# Side-chain changes in a nanobody against an ADP-ribosylglycohydrolase family protein

The target is a bacterial ADP-ribosylglycohydrolase family protein.

Target sequence: MFGAIIGDTVGSIYEGQQARIKTKDFPFFGLACRYTDDSVCTAAVADILLHNLPPAETMQKWCRTHPRRGYSRIFTQWVYLDEPEPYNLFYNGAAMRVSPAAFLNREELNTALAASDKVTEITHNHPEGMKGARATTHAIWLAFHGESPDSIRKVITAEYGYELSQTVDEIRQHYAFDMTCQGTVPPAIACALEATSFEDAVRNAVSLGGDSDTLAAIAGPIAEALHGIPDEIREQAESRYLTDALGAPQDVLSITREMYQAAAERK

Starting nanobody (VHH), numbered sequentially along the chain: QLQLVESGGGLVQAGGSLRLSCTASGSAYQMGWFRQGPGKEREFVAVIDLSTGITWYVDSVKGRFTISRDNAKNTLYLQMNSLKSEDTAVYYCALQKIIGGINTDYWGKGTRVTVSS

In silico complex, binder last:
């Protein structure tokens, strides 16, 4: 789940219409980089799965304690409902938050996919939203089991029908901002699978010039499972980008560390 | 040695304007302004990428604040218009370099802006 948080943080300054870039040549952590709703929602998912908490209520609590992190208008409305119901969304928010499902459930694929569904269906219960979340979880799970990028590409293509044959350079030439799972998840997976390192995967995702923090939040955990995260990158994220509200009940860094400890114990 | 020197802070009435300046020696990839209000965490205000000219603003200042760079003078500016009491803070100039493949941030000492009603 550090992969999702770091991807979100790195991409956070490039998502705006005037800020999108089509190059990998940028400072990895920009001055204005910050974690956004992608990371808050991922932390909430980790808390839900670690502690077997009510998914909708727990997601609402995390988001209410981290206001102004760039939530969509529709999601914000859901966050403040007394009786929250799914609203049939297919936006990429389904896929951006699910990495803890794969990290905590490495023994059986169907257990990881069920955990993914549990945390997706509370908002993004549209078939394309559920599919995008499952495909992301599945790709991370395969990477943890030593599957090659080519094998992962074949399995995800066969299972979910996604187009994964284009190179990152080919995608970058025509890709435009897209908030849907079907427009975000396949390019993000392609960025991770072509990459030679964690940093390379995040740079690939941002360079598409789309919803950059979400593309990177999806690519990041897949690349983390394939390559690991360099200590220098993780330490910079922990010391500078994840320190606000440190020690609060809804502390992103604390829940992230707890998730990795639990994942190591569950091996 | 890298040095960042801010100026232009002061007391101003709500609705007024100020321009902050930051003189920096050496090259950088990005430069920007951050602020820390009373009892608050330091927050991003505005950043400019020196190679592309792309700018970023926190939502609360969009349309009111403008970041700019005079490359000939090595000076970064923040034009602050339509100031509000919530803009009261210490404003910091920052710049970013890459040293040995690692992003390294440098900060000024800050300049105080007080917006009175």
């Amino acid at each position: 789940m550090f992969g999702a948080i770091i991807g979100d943080t790195v991409g956070s300054i490039y998502e705006g219409q005037q800020a999108r870039i089509k190059t990998k040549d940028f400072p990895f952590f920009g001055l204005a980089c910050r974690y956004t709703d992608d990371s808050v929602c991922t932390a909430a998912v980790a808390d839900i799965l670690l502690h077997n908490l009510p998914p909708a209520e727990t997601m609402q609590k995390w988001c209410r304690t981290h206001p102004r992190r760039g939530y969509s208008r529709i999601f914000t409305q859901w966050v403040y409902l007394d009786e929250p119901e799914p609203y049939n969304l297919f936006y990429n928010g389904a896929a951006m938050r699910v990495s803890p499902a794969a990290f905590l459930n490495r023994e059986e694929l169907n257990t990881a996919l069920a955990a993914s569904d549990k945390v997706t269906e509370i908002t993004h219960n549209h078939p394309e939203g559920m599919k995008g979340a499952r495909a992301t979880t599945h790709a991370i799970w395969l990477a943890f089991h030593g599957e090659s990028p080519d094998s992962i590409r074949k399995v995800i293509t066969a299972e979910y029908g996604y187009e994964l044959s284009q190179t990152v350079d080919e995608i970058r030439q025509h890709y435009a901002f897209d908030m849907t799972c079907q427009g975000t998840v396949p390019p993000a997976i392609a960025c991770a699978l072509e990459a030679t390192s964690f940093e390379d995967a995040v740079r690939n995702a941002v360079s598409l010039g789309g919803d950059s923090d979400t593309l990177a939040a999806i690519a990041g955990p897949i690349a983390e499972a394939l390559h690991g995260i360099p200590d220098e990158i993780r330490e910079q994220a922990e010391s500078r980008y994840l320190t606000d509200a440190l020690g609060a009940p809804q502390d992103v860094l604390s829940i992230t560390r707890e998730m990795y400890q639990a994942a190591a114990e569950r091996k | 040695q890298l040095q960042l020197v801010e100026s232009g802070g002061g007391l101003v009435q709500a609705g007024g304007s100020l321009r902050l300046s930051c003189t920096a020696s050496g090259s950088a990839y990005q430069m920007g302004w951050f602020r820390q209000g009373p009892g608050k965490e330091r927050e991003f205000v505005a950043v400019i990428d020196l190679s592309t000219g792309i700018t970023w603003y926190v939502d609360s200042v969009k349309g009111r604040f403008t970041i700019s760079r005079d490359n000939a003078k090595n000076t970064l500016y923040l034009q602050m218009n339509s100031l509000k009491s919530e803009d009261t803070a210490v404003y910091y100039c920052a710049l970013q370099k890459i040293i040995g493949g690692i992003n390294t941030d440098y900060w000024g000492k800050g300049t105080r802006v007080t917006v009175s009603s």

All structures and effects on binding described here are computed predictions, not measurements.

## Trial 1: Q30E and N103Y

What do Q30E and N103Y do to the starting nanobody, the first parent sequence?

Result: The pair is predicted to be damaging and is dropped. In the parent sequence, Gln30 and Asn103 hydrogen-bond to the target backbone at Leu31 and Phe29, respectively. The variant has no reliable binding position, so its contacts cannot show which change is responsible.

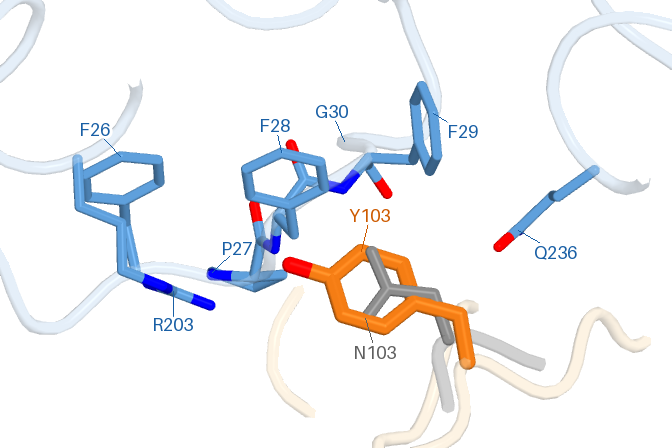
N103Y is overlaid on the parent pose, with the old side chain gray, the new one orange and target residues, including Phe28, Phe29 and Gln236, blue. These views use one predicted model apiece and draw its polar contacts as dashes; the discussion ignores those that don't recur across predictions.

## Trial 2: Q30E and W56Y

What if Q30E comes with W56Y?

Result: This combination is predicted to destabilize the complex, and the parent sequence stays. Binder Trp56 rests against target Ile13 and Tyr14 and hydrogen-bonds to the Ile13 backbone. Tyrosine may not reproduce that geometry, but the variant's placement is uncertain and Q30E could also be the cause.

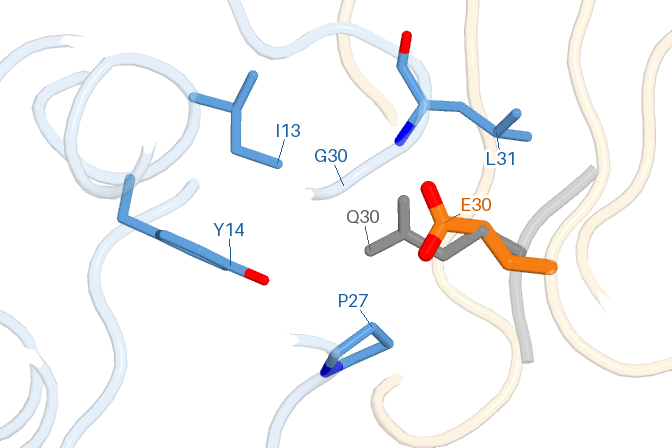
Q30E is overlaid on the parent pose near target Pro27, Gly30 and Leu31.

## Trial 3: N103E

How does N103E fare alone?

Result: It is predicted to be highly advantageous and enters the parent sequence. Binder Asn103 packs against target Phe29 and bonds to its backbone, whereas Glu103 does both with Phe28 as well. Its own backbone switches hydrogen-bond partner from target Gln236 to Arg240, and binder Gln30 gains contact with target Pro27. The longer side chain probably reaches more of the loop, and its negative charge may suit the nearby arginine.

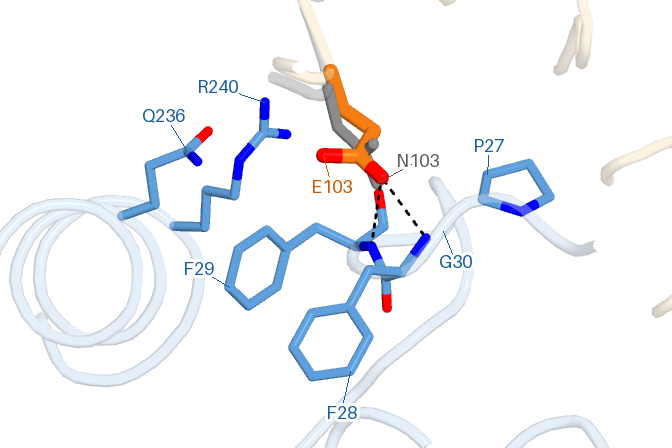
N103E is shown with target Phe28, Phe29, Gln236 and Arg240.

## Trial 4: Q30Y and W56M

With Glu103 in place, what follows from Q30Y and W56M?

Result: The changes are predicted to destabilize the complex greatly, and neither is kept. In the parent sequence, Gln30 bonds to the backbone of target Leu31, and Trp56 to that of Ile13. No trustworthy complex emerges for the variant, but methionine lacks tryptophan's hydrogen-bond donor, and tyrosine may be too bulky to replace glutamine.

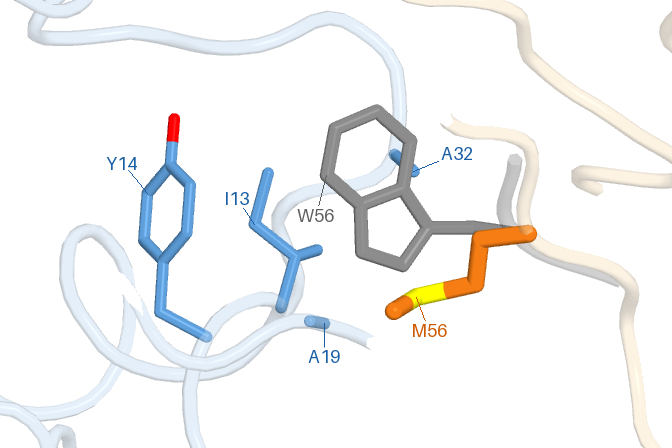
W56M is overlaid on the parent pose beside target Ile13, Tyr14 and Ala19.

## Trial 5: W56S and I98H

What happens with W56S and I98H?

Result: They are predicted to be severely damaging and are discarded. Binder Trp56 covers target Ile13, Tyr14 and Ala19, while Ile98 has no consistent partner in this parent sequence. The variant cannot be placed reliably. Losing the broad indole ring is a plausible cause, though histidine may contribute.

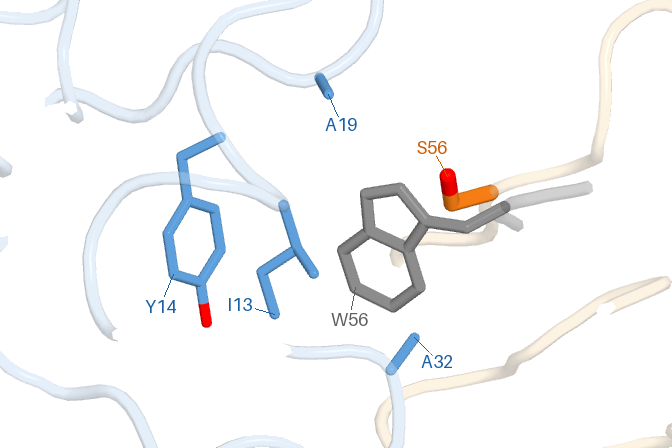
W56S appears with target Ile13, Tyr14, Ala19 and Ala32.

## Trial 6: Y29N and S51N

How does the complex respond to Y29N and S51N?

Result: Together they are predicted to stabilize it, and both are carried forward. Binder Tyr29 lies against target Pro27, which Asn29 only grazes. Neither serine nor asparagine at binder position 51 holds a steady contact, so the contacts do not explain the gain.

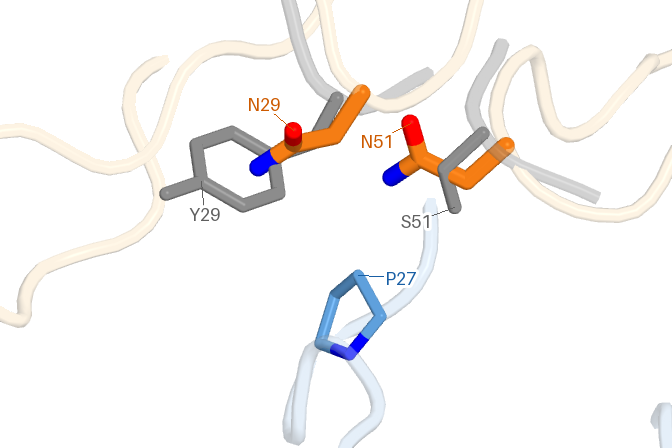
Y29N and S51N are shown with target Pro27.

## Trial 7: E103R

What does reversing a charge with E103R do?

Result: The change is predicted to be very damaging, so Glu103 stays. That binder residue hydrogen-bonds to the backbone of target Phe28 and Phe29, whereas the arginine variant finds no dependable pose. Arginine's side chain cannot accept hydrogen bonds as glutamate does, and it may be repelled by target Arg240.

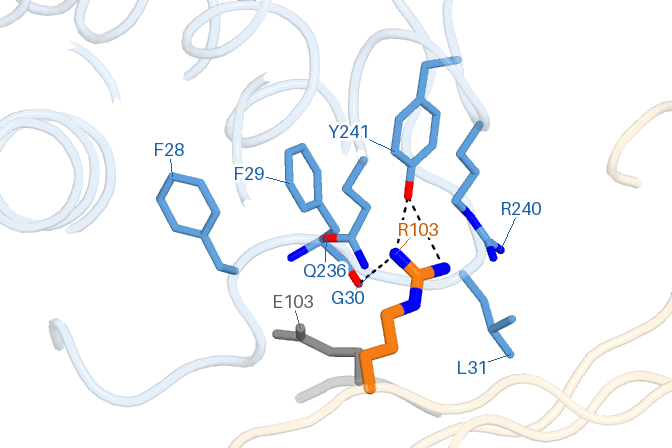
E103R is drawn among target Phe28, Phe29, Arg240 and Tyr241.

## Trial 8: Q30E and E103Y

What comes of pairing Q30E with E103Y?

Result: The pair is predicted to destabilize the complex and is set aside. Binder Glu30 keeps the bond to target Leu31. Binder Tyr103 still bonds to target Phe28 but no longer to Phe29, and its backbone trades target Arg240 for Gln236. Elsewhere, binder Asp49 and Gly101 gain contacts, while Val47, Ile54 and Ile98 lose their packing against target Leu31, Ala19 and Pro27, respectively. The ring may shift the interface, although its effect is not isolated.

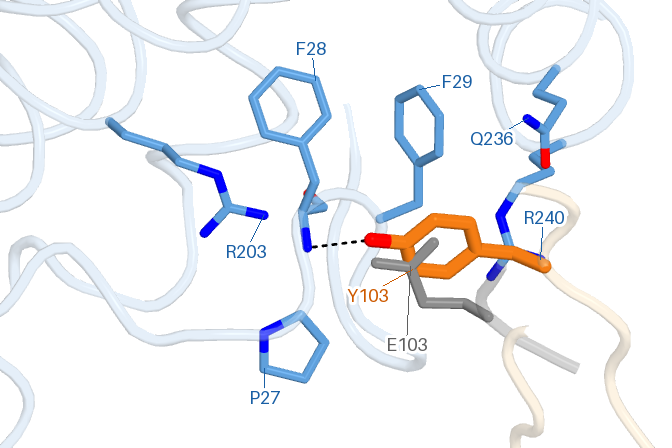
E103Y is shown near target Phe28, Phe29, Gln236 and Arg240.

## Trial 9: D49E

Does lengthening an acidic side chain with D49E matter?

Result: It is predicted to be damaging, and Asp49 remains. Binder Asp49 only brushes target Pro27, and Glu49 adds equally faint contacts with target Tyr14 and Phe26. Binder Ile98 meanwhile loses its packing against Pro27. The extra length may push a charge toward nonpolar groups without providing a bonding partner.

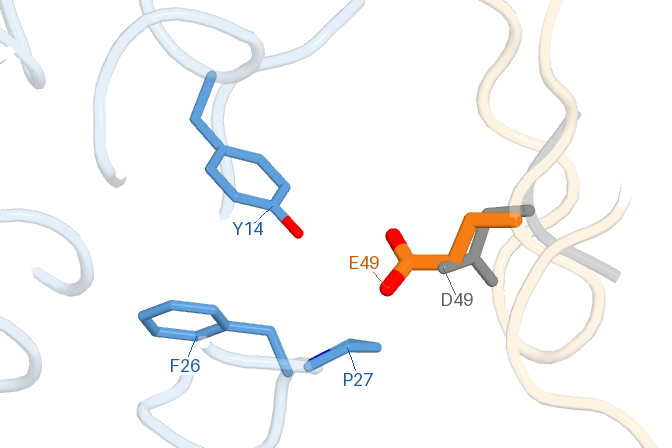
D49E appears beside target Tyr14, Phe26 and Pro27.

## Trial 10: D49L and I54V

What about D49L together with I54V?

Result: These changes are predicted to destabilize the complex strongly and are dropped. In the parent sequence, Ile54 sits against target Ala19 and Asp49 skims Pro27. The variant's contacts are uncertain, but valine may fall short of Ala19, or leucine may fit poorly at position 49.

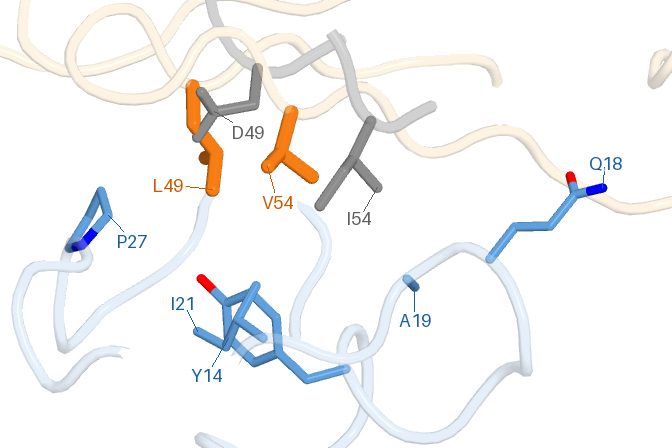
I54V and D49L are shown with target Tyr14, Ala19, Ile21 and Pro27.

## Trial 11: W56Y and E103K

How do W56Y and E103K compare with the parent sequence?

Result: They are predicted to be highly damaging, and neither is retained. They replace the binder side chains that bond to the target backbone at Ile13, Phe28 and Phe29, and no credible pose results. Lysine may share arginine's difficulty at position 103, though W56Y prevents a clean comparison.

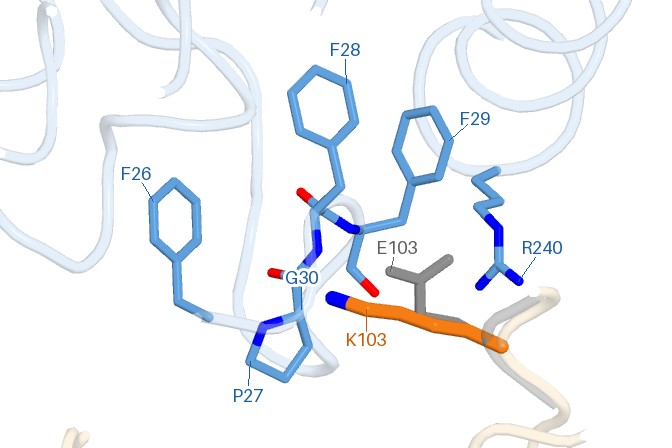
E103K is overlaid on the parent pose near target Phe28, Phe29 and Arg240.

## Trial 12: T52L and E103Q

What is the effect of T52L with E103Q?

Result: The combination is predicted to be advantageous and becomes the parent sequence. Binder Thr52 has no steady partner, whereas Leu52 lightly touches target Tyr14, Ile21, Thr23, Asp25 and Phe26. Binder Gln103 keeps the packing and hydrogen bond at target Phe29 but gives up Pro27, Phe28 and Arg240. Leucine may add some nonpolar contact, and a neutral amide may be easier to bury than a charge, but neither change can be credited alone.

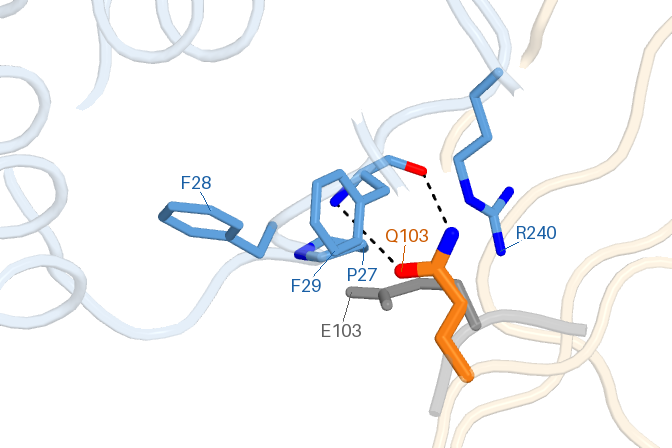
E103Q is drawn with target Pro27, Phe28, Phe29 and Arg240.

## Trial 13: G32K and A94G

What happens when G32K and A94G replace two small residues?

Result: The complex is predicted to be greatly destabilized, so the parent sequence stands. Binder Gly32 and Ala94 both lie just within reach of target Leu31, and the variant has no convincing placement. Lysine might crowd that leucine, or glycine at 94 might loosen the nanobody's framework.

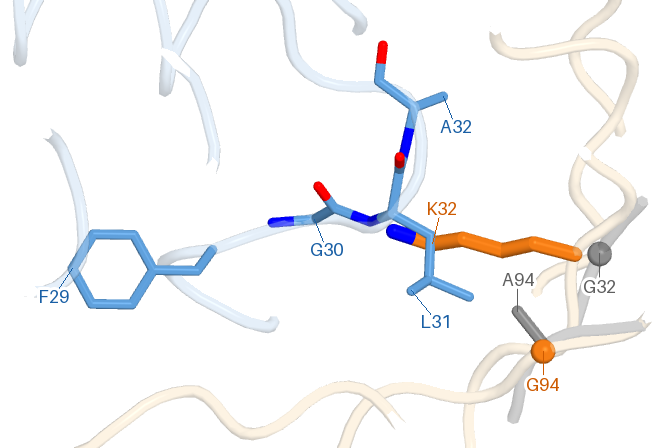
G32K and A94G are overlaid on the parent pose by target Gly30, Leu31 and Ala32.

## Trial 14: Q30V and D49I

How do the nonpolar changes Q30V and D49I fare?

Result: They are predicted to be severely damaging and are not kept. Binder Gln30 contacts target Pro27 and Leu31 and bonds to the Leu31 backbone, while Asp49 is only marginally involved. The new contacts are unresolved, but valine's side chain cannot make that bond, which may explain part of the loss.

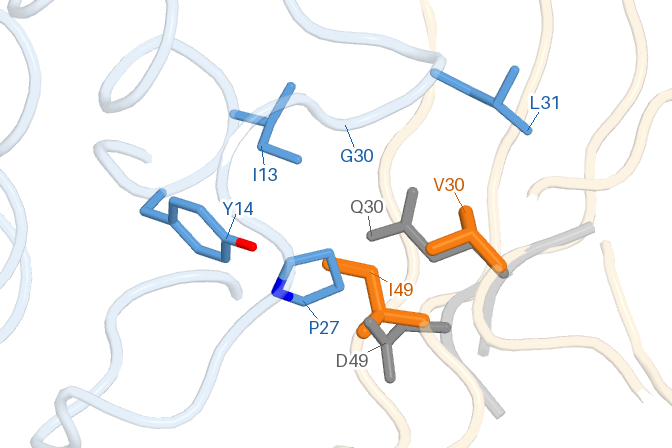
Q30V and D49I appear with target Tyr14, Pro27 and Leu31.

## Trial 15: Q30Y and I98L

What if Q30Y is combined with I98L?

Result: This pair is predicted to destabilize the complex sharply and is discarded. Binder Gln30 and Ile98 both press against target Pro27. Adding a ring and moving a branch point may spoil that shared fit, though the variant's pose is too uncertain to tell.

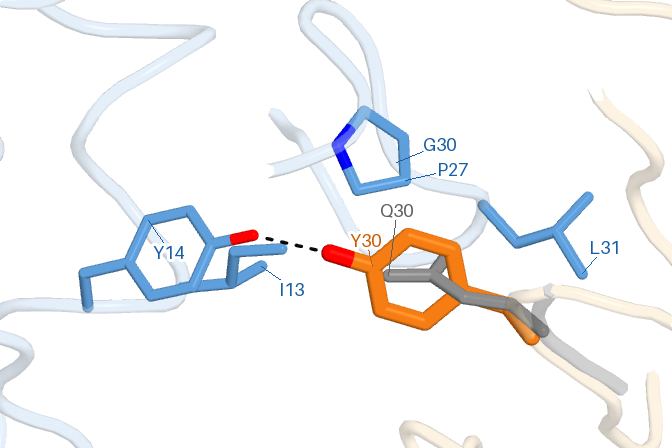
Q30Y is shown beside target Pro27, Gly30 and Leu31.

## Trial 16: I98V and Q103S

What does shortening two side chains with I98V and Q103S do?

Result: The changes are predicted to be damaging, leaving the parent sequence in place. Binder Val98 only grazes target Pro27, where Ile98 packs. Binder Ser103 gains a bond from its own backbone to target Arg240 but loses glutamine's packing and hydrogen bond at Phe29. Either side chain may be too short.

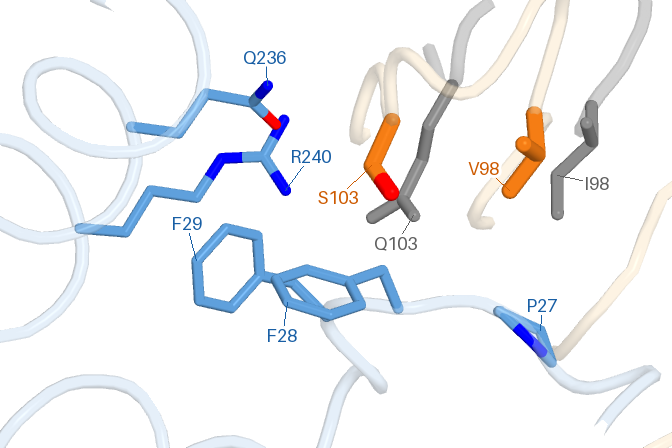
Q103S and I98V are drawn with target Pro27, Phe29 and Arg240.

## Which design ranks highest?

The design from trial 12 does, and its complex is predicted to be far more stable than the starting one. Relative to the start, it carries Y29N, S51N, T52L and N103Q.

Final sequence: QLQLVESGGGLVQAGGSLRLSCTASGSANQMGWFRQGPGKEREFVAVIDLNLGITWYVDSVKGRFTISRDNAKNTLYLQMNSLKSEDTAVYYCALQKIIGGIQTDYWGKGTRVTVSS

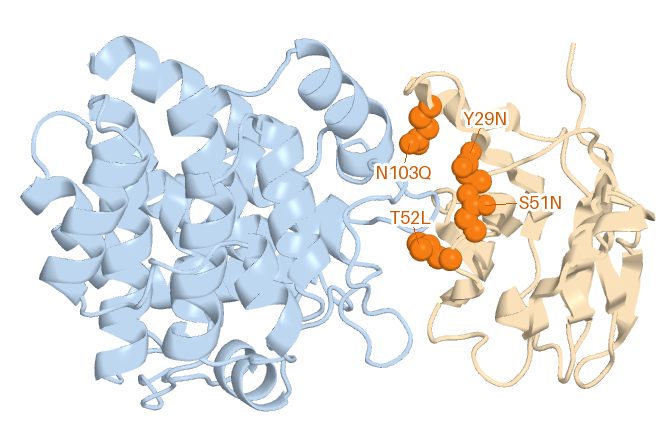
The whole final complex is shown with the target pale blue, the binder pale orange and the side chains that differ from the start as orange spheres.

## What does this target want from a binder?

The predictions favor hydrogen bonds to the backbone of the target's loops, surrounded by nonpolar packing. Binder Gln30 bonds to target Leu31, Gln96 and Gln103 to Phe29, and Trp56 to Ile13. Around them, binder Phe34, Phe44 and Val47 cover target Leu31 and Ala32, Ile54 meets Ala19, and Ile98 meets Pro27. Binder Asp105 forms a salt bridge with target Arg240. Positions 34, 44, 47, 96 and 105 are never varied, so their roles rest on modelled contacts alone.

At binder position 103, the predictions favor a medium-length hydrogen-bond acceptor: glutamate, or glutamine alongside Leu52. They disfavor a positive charge there, and glutamate at 49. They also favor keeping Gln30, Trp56, Ile54, Ile98 and the small Gly32 and Ala94, although the evidence for each of these comes only from paired changes.